The target is Mobilization protein from Burkholderiales, possibly a single domain of it.

Target sequence: MNSDDIKSKIEKIEAEKKQLAKRQQQLQSIMSKKKKDEDTRRKIILGAILIEDMKKKENLRKYVVGLLGTLRERDKELFSELLTESEKITSGQ

Starting minibinder: MDDDDDDDDDEDLERAARRNARFVASVLRGYRRGNVPPEVAEDLQESVRRFLARFLGNDSDEAVEAFLEEA

Predicted starting complex, target first:
Amino acid sequence: MNSDDIKSKIEKIEAEKKQLAKRQQQLQSIMSKKKKDEDTRRKIILGAILIEDMKKKENLRKYVVGLLGTLRERDKELFSELLTESEKITSGQ
Amino acid sequence: MDDDDDDDDDEDLERAARRNARFVASVLRGYRRGNVPPEVAEDLQESVRRFLARFLGNDSDEAVEAFLEEA
Repeated sequence: MNSDDIKSKIEKIEAEKKQLAKRQQQLQSIMSKKKKDEDTRRKIILGAILIEDMKKKENLRKYVVGLLGTLRERDKELFSELLTESEKITSGQ
Repeated sequence: MDDDDDDDDDEDLERAARRNARFVASVLRGYRRGNVPPEVAEDLQESVRRFLARFLGNDSDEAVEAFLEEA
């Protein structure tokens, strides 16, 4: 077996490794997206539960109001909207 | 004609969903960092327990703590 034959076999193996790595990356990307979507869905449901609980639990509500002082401006607007939605009346007191 | 109503409702729901997810992420981040008074920690654990019971059917103390620490 001469040097050119060995080199050709090595190149074939490298090409197959690249193809397998590409397929692996594609599958990993699909799995990562599915997990991300599921995590987002879970947080949406928990968010609705927490918004309702703030109407009943003054200590939880006070904690969330305190978070406004530590947030970036973008997040402050978000929290202000949620607090207004839950505040309509001092319910739970 | 019917298409217009469905599109508007879906967009509003998606916006609310994204806001809920960001809200939860910020609240849980404070818990994980230990910046939460004990009475608030109990309230958060109760809320998570109800969520896990309804969504996953496993509301053990271990499951609640694992969820709070993972986020």

Every structure and outcome here is computed by prediction rather than measured.

## Round 1: positions 3, 36 and 44

Binder edits Asp3→Ala, Val36→Met and Leu44→Phe leave the computed ranking about level. Position 3 has no steady target contact either way, and loop residue 36 keeps resting on target Tyr63. On the binder's second helix, residue 44 trades target Leu60 for Leu50, one nonpolar partner for another. The starting design remains the incumbent, the best so far.

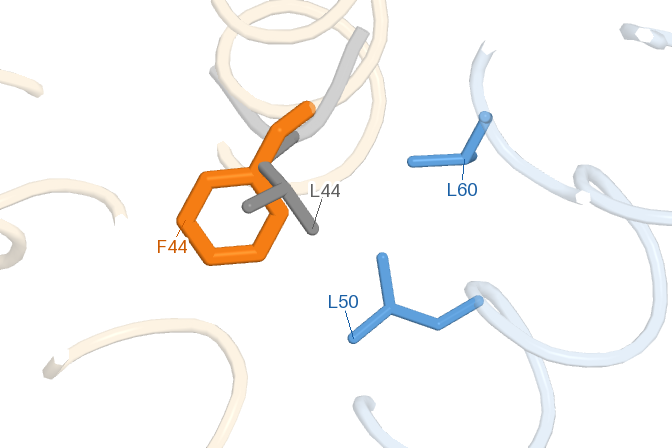
Binder Leu44→Phe near target Leu50 and Leu60, with the old side chain gray, the new one orange and target residues blue. These views use one predicted model apiece and draw its polar contacts as dashes; the text goes by what most predictions agree on, which may be fewer bonds.

## Round 2: positions 28, 40 and 50

With Leu28→Met, Val40→Ala and Arg50→Gly, the binder is about as likely to bind, by the model, and the incumbent stays. Residue 28 still only grazes target Leu46, while the smaller Ala40 keeps target Tyr63 but loses Asn59. Gly50 gives up a salt bridge to target Asp53 but also escapes the like charge of Lys57, so the two effects may cancel.

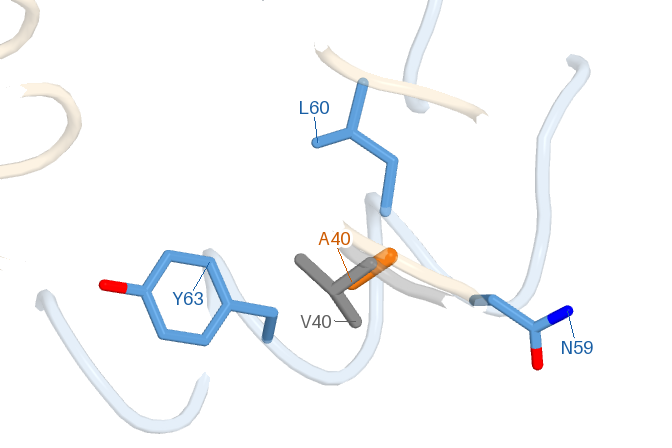
Binder Val40→Ala with target Asn59, Leu60 and Tyr63.

## Round 3: positions 30, 40 and 55

Gly30→Ile, Val40→Gln and Phe55→Glu underperform in silico and are dropped. The variant has no reliable placement, so only the old contacts offer clues. Binder Val40 lies against target Asn59 and Tyr63, and Phe55 against Arg42 and Ile45. Both become polar while position 30 gains bulk near target Tyr63, and any of these could be responsible.

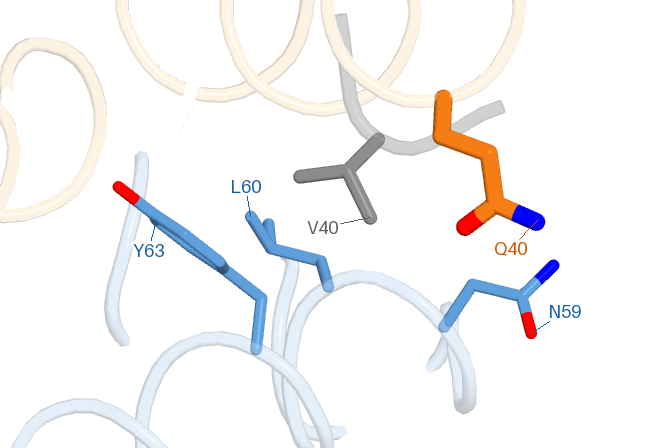
Binder Val40→Gln, laid onto the incumbent's pose, with target Asn59, Leu60 and Tyr63.

## Round 4: positions 22, 39 and 67

Arg22→Tyr, Glu39→Gln and Phe67→Leu are computed to be neutral, leaving the incumbent in place. On the binder's first helix, Tyr22 removes a like charge near target Arg74, hydrogen-bonds to Asp75 and packs against Phe79. Gln39 keeps target Asn59. Possibly offsetting the gains, Leu67 hardly reaches target Leu46, and binder Arg19 loses its salt bridge to Glu81.

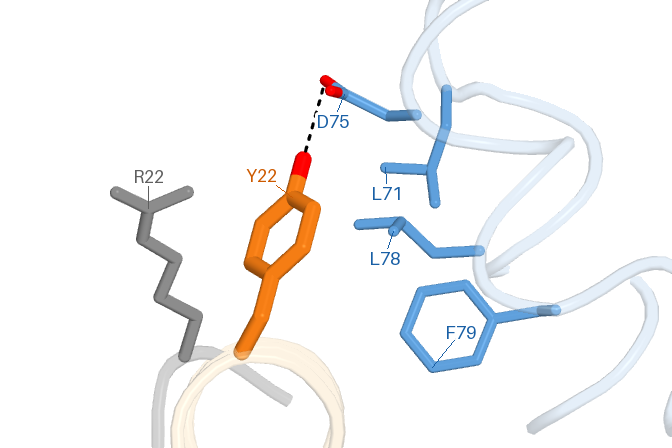
Binder Arg22→Tyr, with the old binder laid onto the new pose, near target Leu71, Asp75, Leu78 and Phe79.

## Round 5: positions 21, 39 and 54

The model ranks Ala21→Arg, Glu39→Leu and Arg54→His alongside the incumbent, which stays. The longer Arg21 reaches target Lys43, though it pairs two positive side chains. Leu39 keeps target Asn59, and residue 54 remains peripheral. Position 39 apparently does not need its charge.

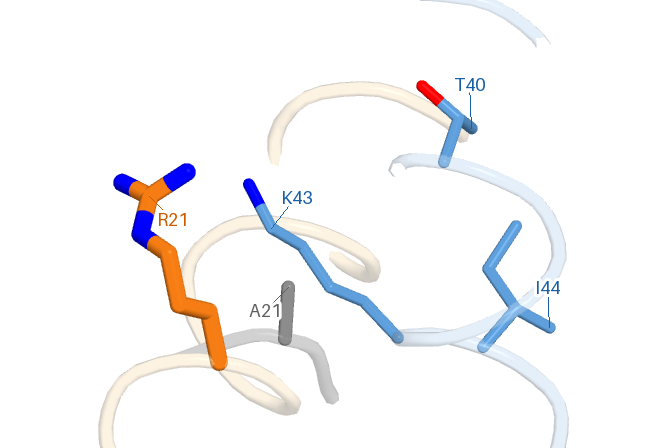
Binder Ala21→Arg beside target Thr40, Lys43 and Ile44.

## Round 6: positions 27, 40 and 44

Val27→Asn, Val40→Ile and Leu44→Met rank far worse and are discarded. The model cannot place this binder with confidence. In the incumbent, Val27 lightly touches target Leu50, Tyr63, Val64 and Leu67, a greasy environment where an amide would probably lack hydrogen-bond partners. The other edits are conservative, but they reshape the contacts with target Tyr63 and Leu60 and may contribute.

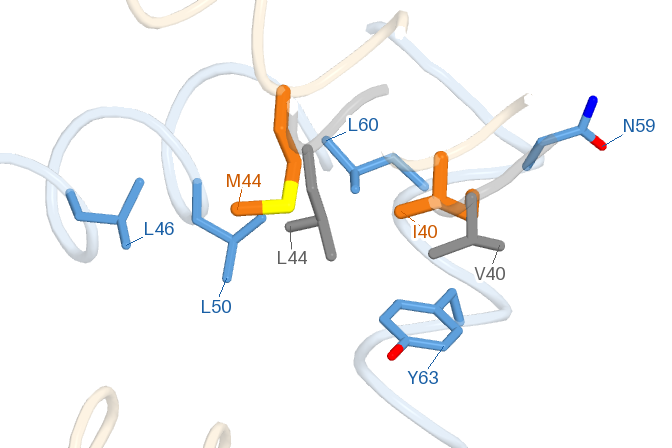
Binder Val40→Ile and Leu44→Met with target Leu46, Leu50, Asn59, Leu60 and Tyr63.

## Round 7: positions 31 and 54

After Tyr31→Val and Arg54→Gln, the binder is less likely to bind, by the model, so neither edit is kept. Its pose is uncertain. The original residues merely brush target Tyr63 and Ile49, respectively, so the contacts do not explain the loss.

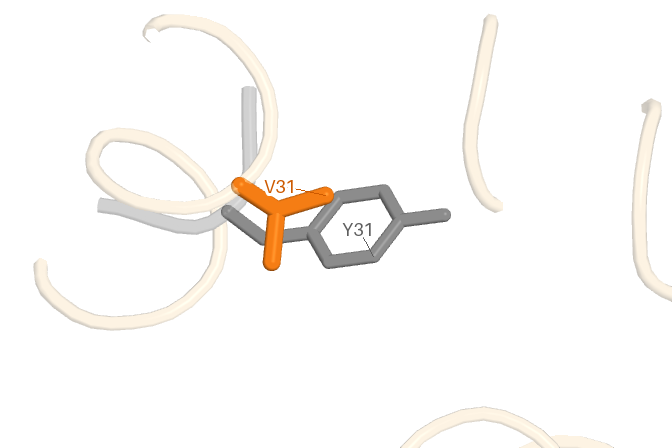
Binder Tyr31→Val, with no target residue close enough to be drawn.

## Round 8: positions 17, 24 and 51

Ala17→Ile, Val24→Tyr and Phe51→Tyr are computed to be unfavorable, and the incumbent holds. No dependable pose emerges. All three edits enlarge residues that already touch the target: Ala17 at Ile44, Val24 at Lys43 and Leu46, and Phe51 at Arg42, Ile45, Leu46 and Ile49. Crowding is a plausible cause.

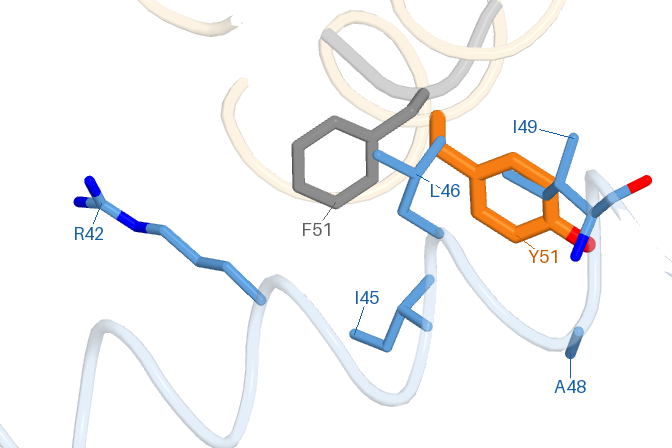
Binder Phe51→Tyr, laid onto the incumbent's pose, with target Arg42, Ile45, Leu46, Ala48 and Ile49.

## Round 9: positions 25, 36 and 51

Ala25→Asp, Val36→Met and Phe51→Met outperform by a wide margin in silico, and all three enter the new incumbent. Where alanine scarcely reached target Lys43, Asp25 forms a salt bridge. Met51 lets go of target Ile49 but keeps Arg42, Ile45 and Leu46, and its flexible chain may fit them more easily than a rigid ring. Met36 stays on target Tyr63. It also appeared in the neutral first round, which points toward the other two edits without separating them.

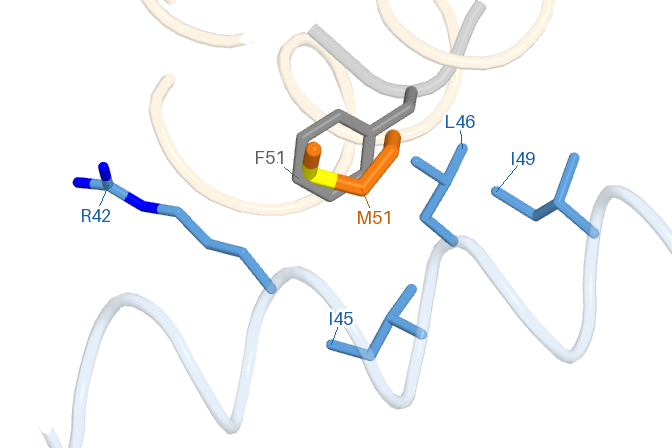
Binder Phe51→Met with target Arg42, Ile45, Leu46 and Ile49.

## Round 10: positions 19, 39 and 50

Arg19→Met, Glu39→Tyr and Arg50→Leu rank far worse and are set aside. Binder Arg19 loses its salt bridge to target Glu85, and Arg50 its bridge to Asp53, while Tyr39 keeps Asn59. The pose shifts, breaking the hydrogen bond from binder Asn20 to the backbone of target Ile44. Since losing Arg50 was tolerated in round 2, Arg19 is the stronger suspect.

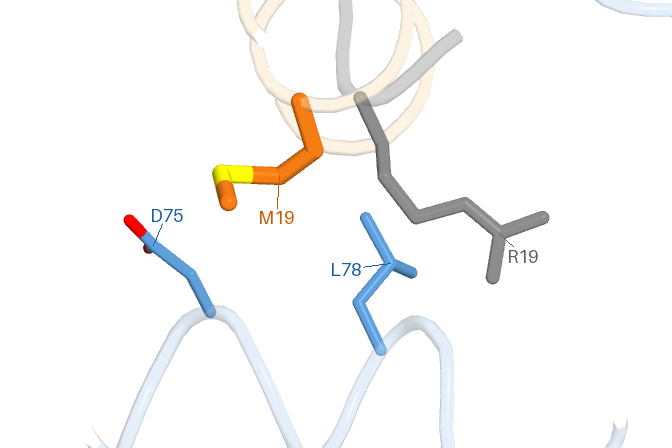
Binder Arg19→Met, with the old binder laid onto the new pose, near target Asp75 and Leu78.

## Round 11: positions 19 and 23

Pairing Arg19→Met with Phe23→Thr makes binding much less likely, by the model, and the incumbent stands. Met19 has no steady partner. Binder Phe23 fills a nonpolar patch formed by target Gly47, Leu50, Val64, Phe79 and Leu82, whereas the small, polar threonine only skims Val64 and Leu68. Either loss could account for the decline.

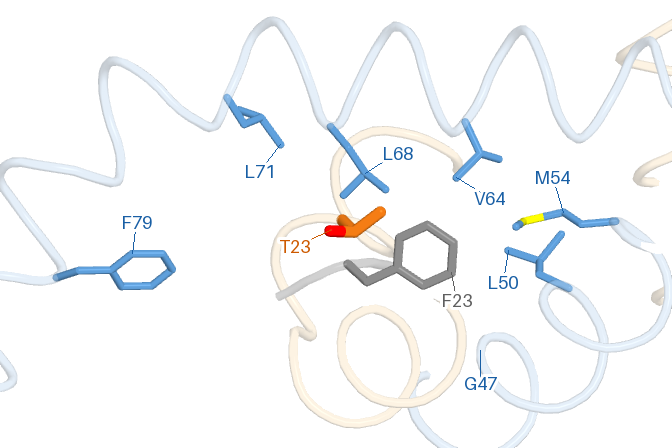
Binder Phe23→Thr with target Gly47, Leu50, Met54, Val64, Leu68, Leu71 and Phe79.

## Round 12: positions 25, 44 and 55

Asp25→Glu, Leu44→Ala and Phe55→Gly underperform in silico and are not retained. Glu25 preserves the salt bridge to target Lys43, so the two truncations are likelier causes. Ala44 no longer reaches target Leu50, and Gly55 loses Ile45. Glycine also tends to destabilize helices.

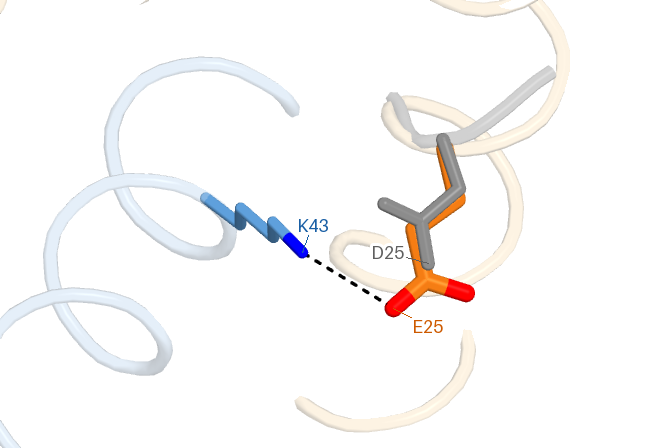
Binder Asp25→Glu with target Lys43.

## Round 13: positions 23, 39 and 50

The combination of Phe23→Val, Glu39→Tyr and Arg50→Lys ranks worse, so the incumbent continues. Lys50 maintains the bridge to target Asp53, and Tyr39 still meets Asn59. Val23, however, retains only target Phe79 from the nonpolar patch. Like threonine, valine is short and branches close to the backbone, which may suit this helical site poorly.

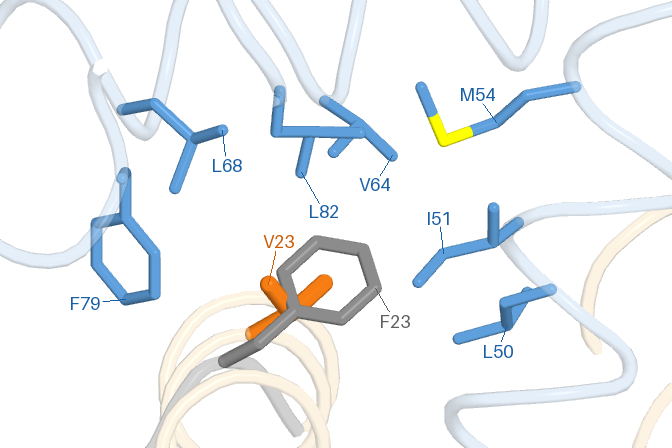
Binder Phe23→Val with target Leu50, Ile51, Met54, Val64, Leu68, Phe79 and Leu82.

## Round 14: positions 26 and 48

Ser26→Leu and Val48→Thr are computed to be favorable, and both are carried forward. Serine touches only target Phe79, while Leu26 also reaches Leu71, extending the nonpolar contact along the binder's first helix. Thr48 loosens its hold on target Leu46. Leu26 therefore seems the likelier source of the gain, although it is not tested alone.

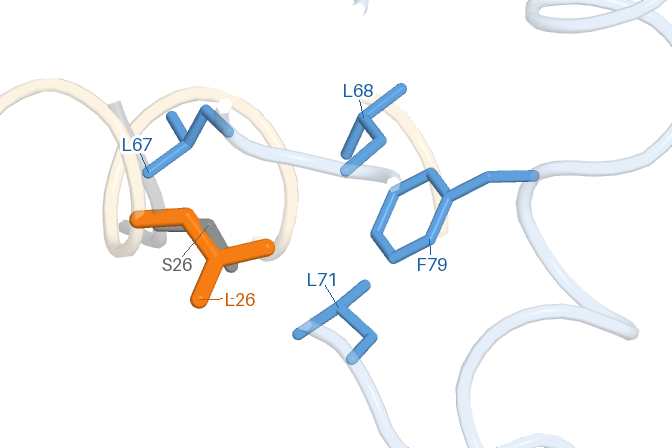
Binder Ser26→Leu with target Leu67, Leu68, Leu71 and Phe79.

## Round 15: positions 27, 46 and 51

Val27→Arg, Glu46→Asn and Met51→Val underperform sharply in silico and are rejected. The model finds no convincing arrangement. Judging from the incumbent, Arg27 would put a charge near target Leu67, Asn46 would forfeit a salt bridge to Lys57, and Val51 may be too short to span Arg42, Ile45 and Leu46.

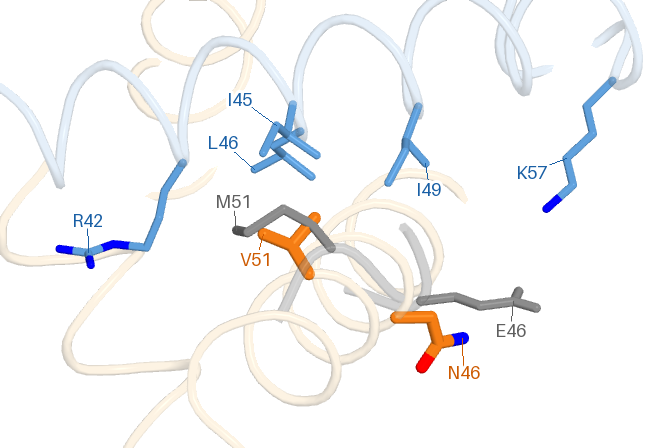
Binder Met51→Val and Glu46→Asn with target Arg42, Ile45, Leu46, Ile49 and Lys57.

## Round 16: positions 19, 39 and 67

Computed as strongly unfavorable, Arg19→Ser, Glu39→Leu and Phe67→Asn do not displace the incumbent. Ser19 keeps target Leu78 but loses Phe79. On the binder's third helix, Asn67 gives up the ring's packing against target Arg42 and Leu46. Leu39 was tolerated earlier, so suspicion falls on the two smaller, polar replacements.

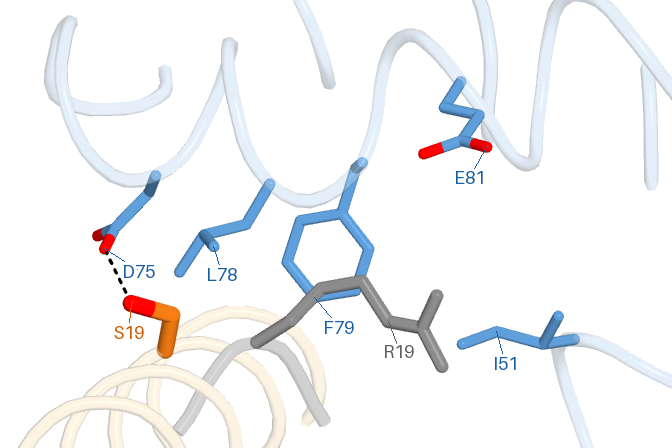
Binder Arg19→Ser with target Ile51, Asp75, Leu78, Phe79 and Glu81.

## Round 17: positions 18, 23 and 55

With Arg18→Phe, Phe23→Leu and Phe55→Gln, the binder is more likely to bind, by the model, and becomes the incumbent. Phe18 lies against target Leu78, which arginine hardly touched. Leu23 keeps target Ile51 and Phe79 while releasing Leu50 and Val64. Gln55 holds target Ile45, and neighboring binder Leu56 takes over the contact with Arg42. The new packing at 18 may drive the gain, but evidently neither 23 nor 55 has to be aromatic.

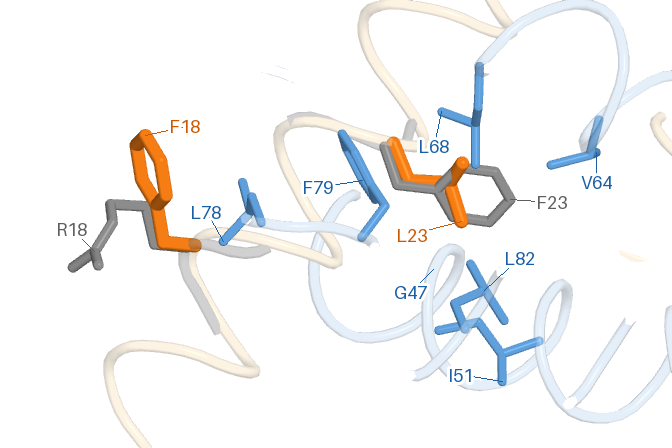
Binder Phe23→Leu and Arg18→Phe with target Gly47, Ile51, Val64, Leu68, Leu78, Phe79 and Leu82.

## What the predictions favor

The round 17 design is the best overall. It combines the edits of rounds 9, 14 and 17, has a confidently predicted interface and ranks far better than the start.

Final sequence: MDDDDDDDDDEDLERAAFRNARLVDLVLRGYRRGNMPPEVAEDLQESTRRMLARQLGNDSDEAVEAFLEEA

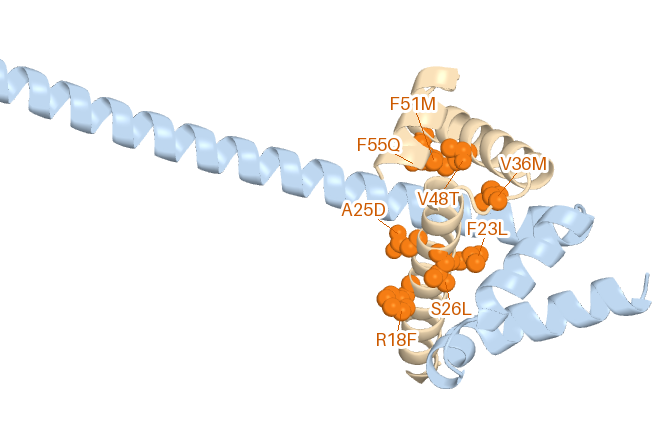
The final complex, with the target pale blue, the binder pale orange and side chains that differ from the start as orange spheres.

Because edits came in groups, preferences at single positions are inferences. On the binder's first helix, the predictions favor sizeable nonpolar side chains at 18, 23 and 26, covering target Ile51, Leu71, Leu78 and Phe79. They also favor keeping Arg19, whose long chain packs on target Leu78 and Phe79. Further contacts come from compact Ala17 and Val24, the hydrogen bond from Asn20 to the target Ile44 backbone, and an acid at 25 facing target Lys43.

Elsewhere on the binder, the favored choices are flexible Met51 against target Arg42, Ile45 and Leu46, a large hydrophobe at 44 against Leu50 and at 67 near Leu46, and a small one at 40 against Tyr63. Binder Asp43 and Arg50 complement target Lys57 and Asp53, although Arg50 appears dispensable.

The predictions argue against replacing binder Arg19, using short branched residues at 23 or 51, placing polar groups at 27, stripping the side chains from 44 and 55, and adding bulk at the already close-fitting positions 17, 24 and 51.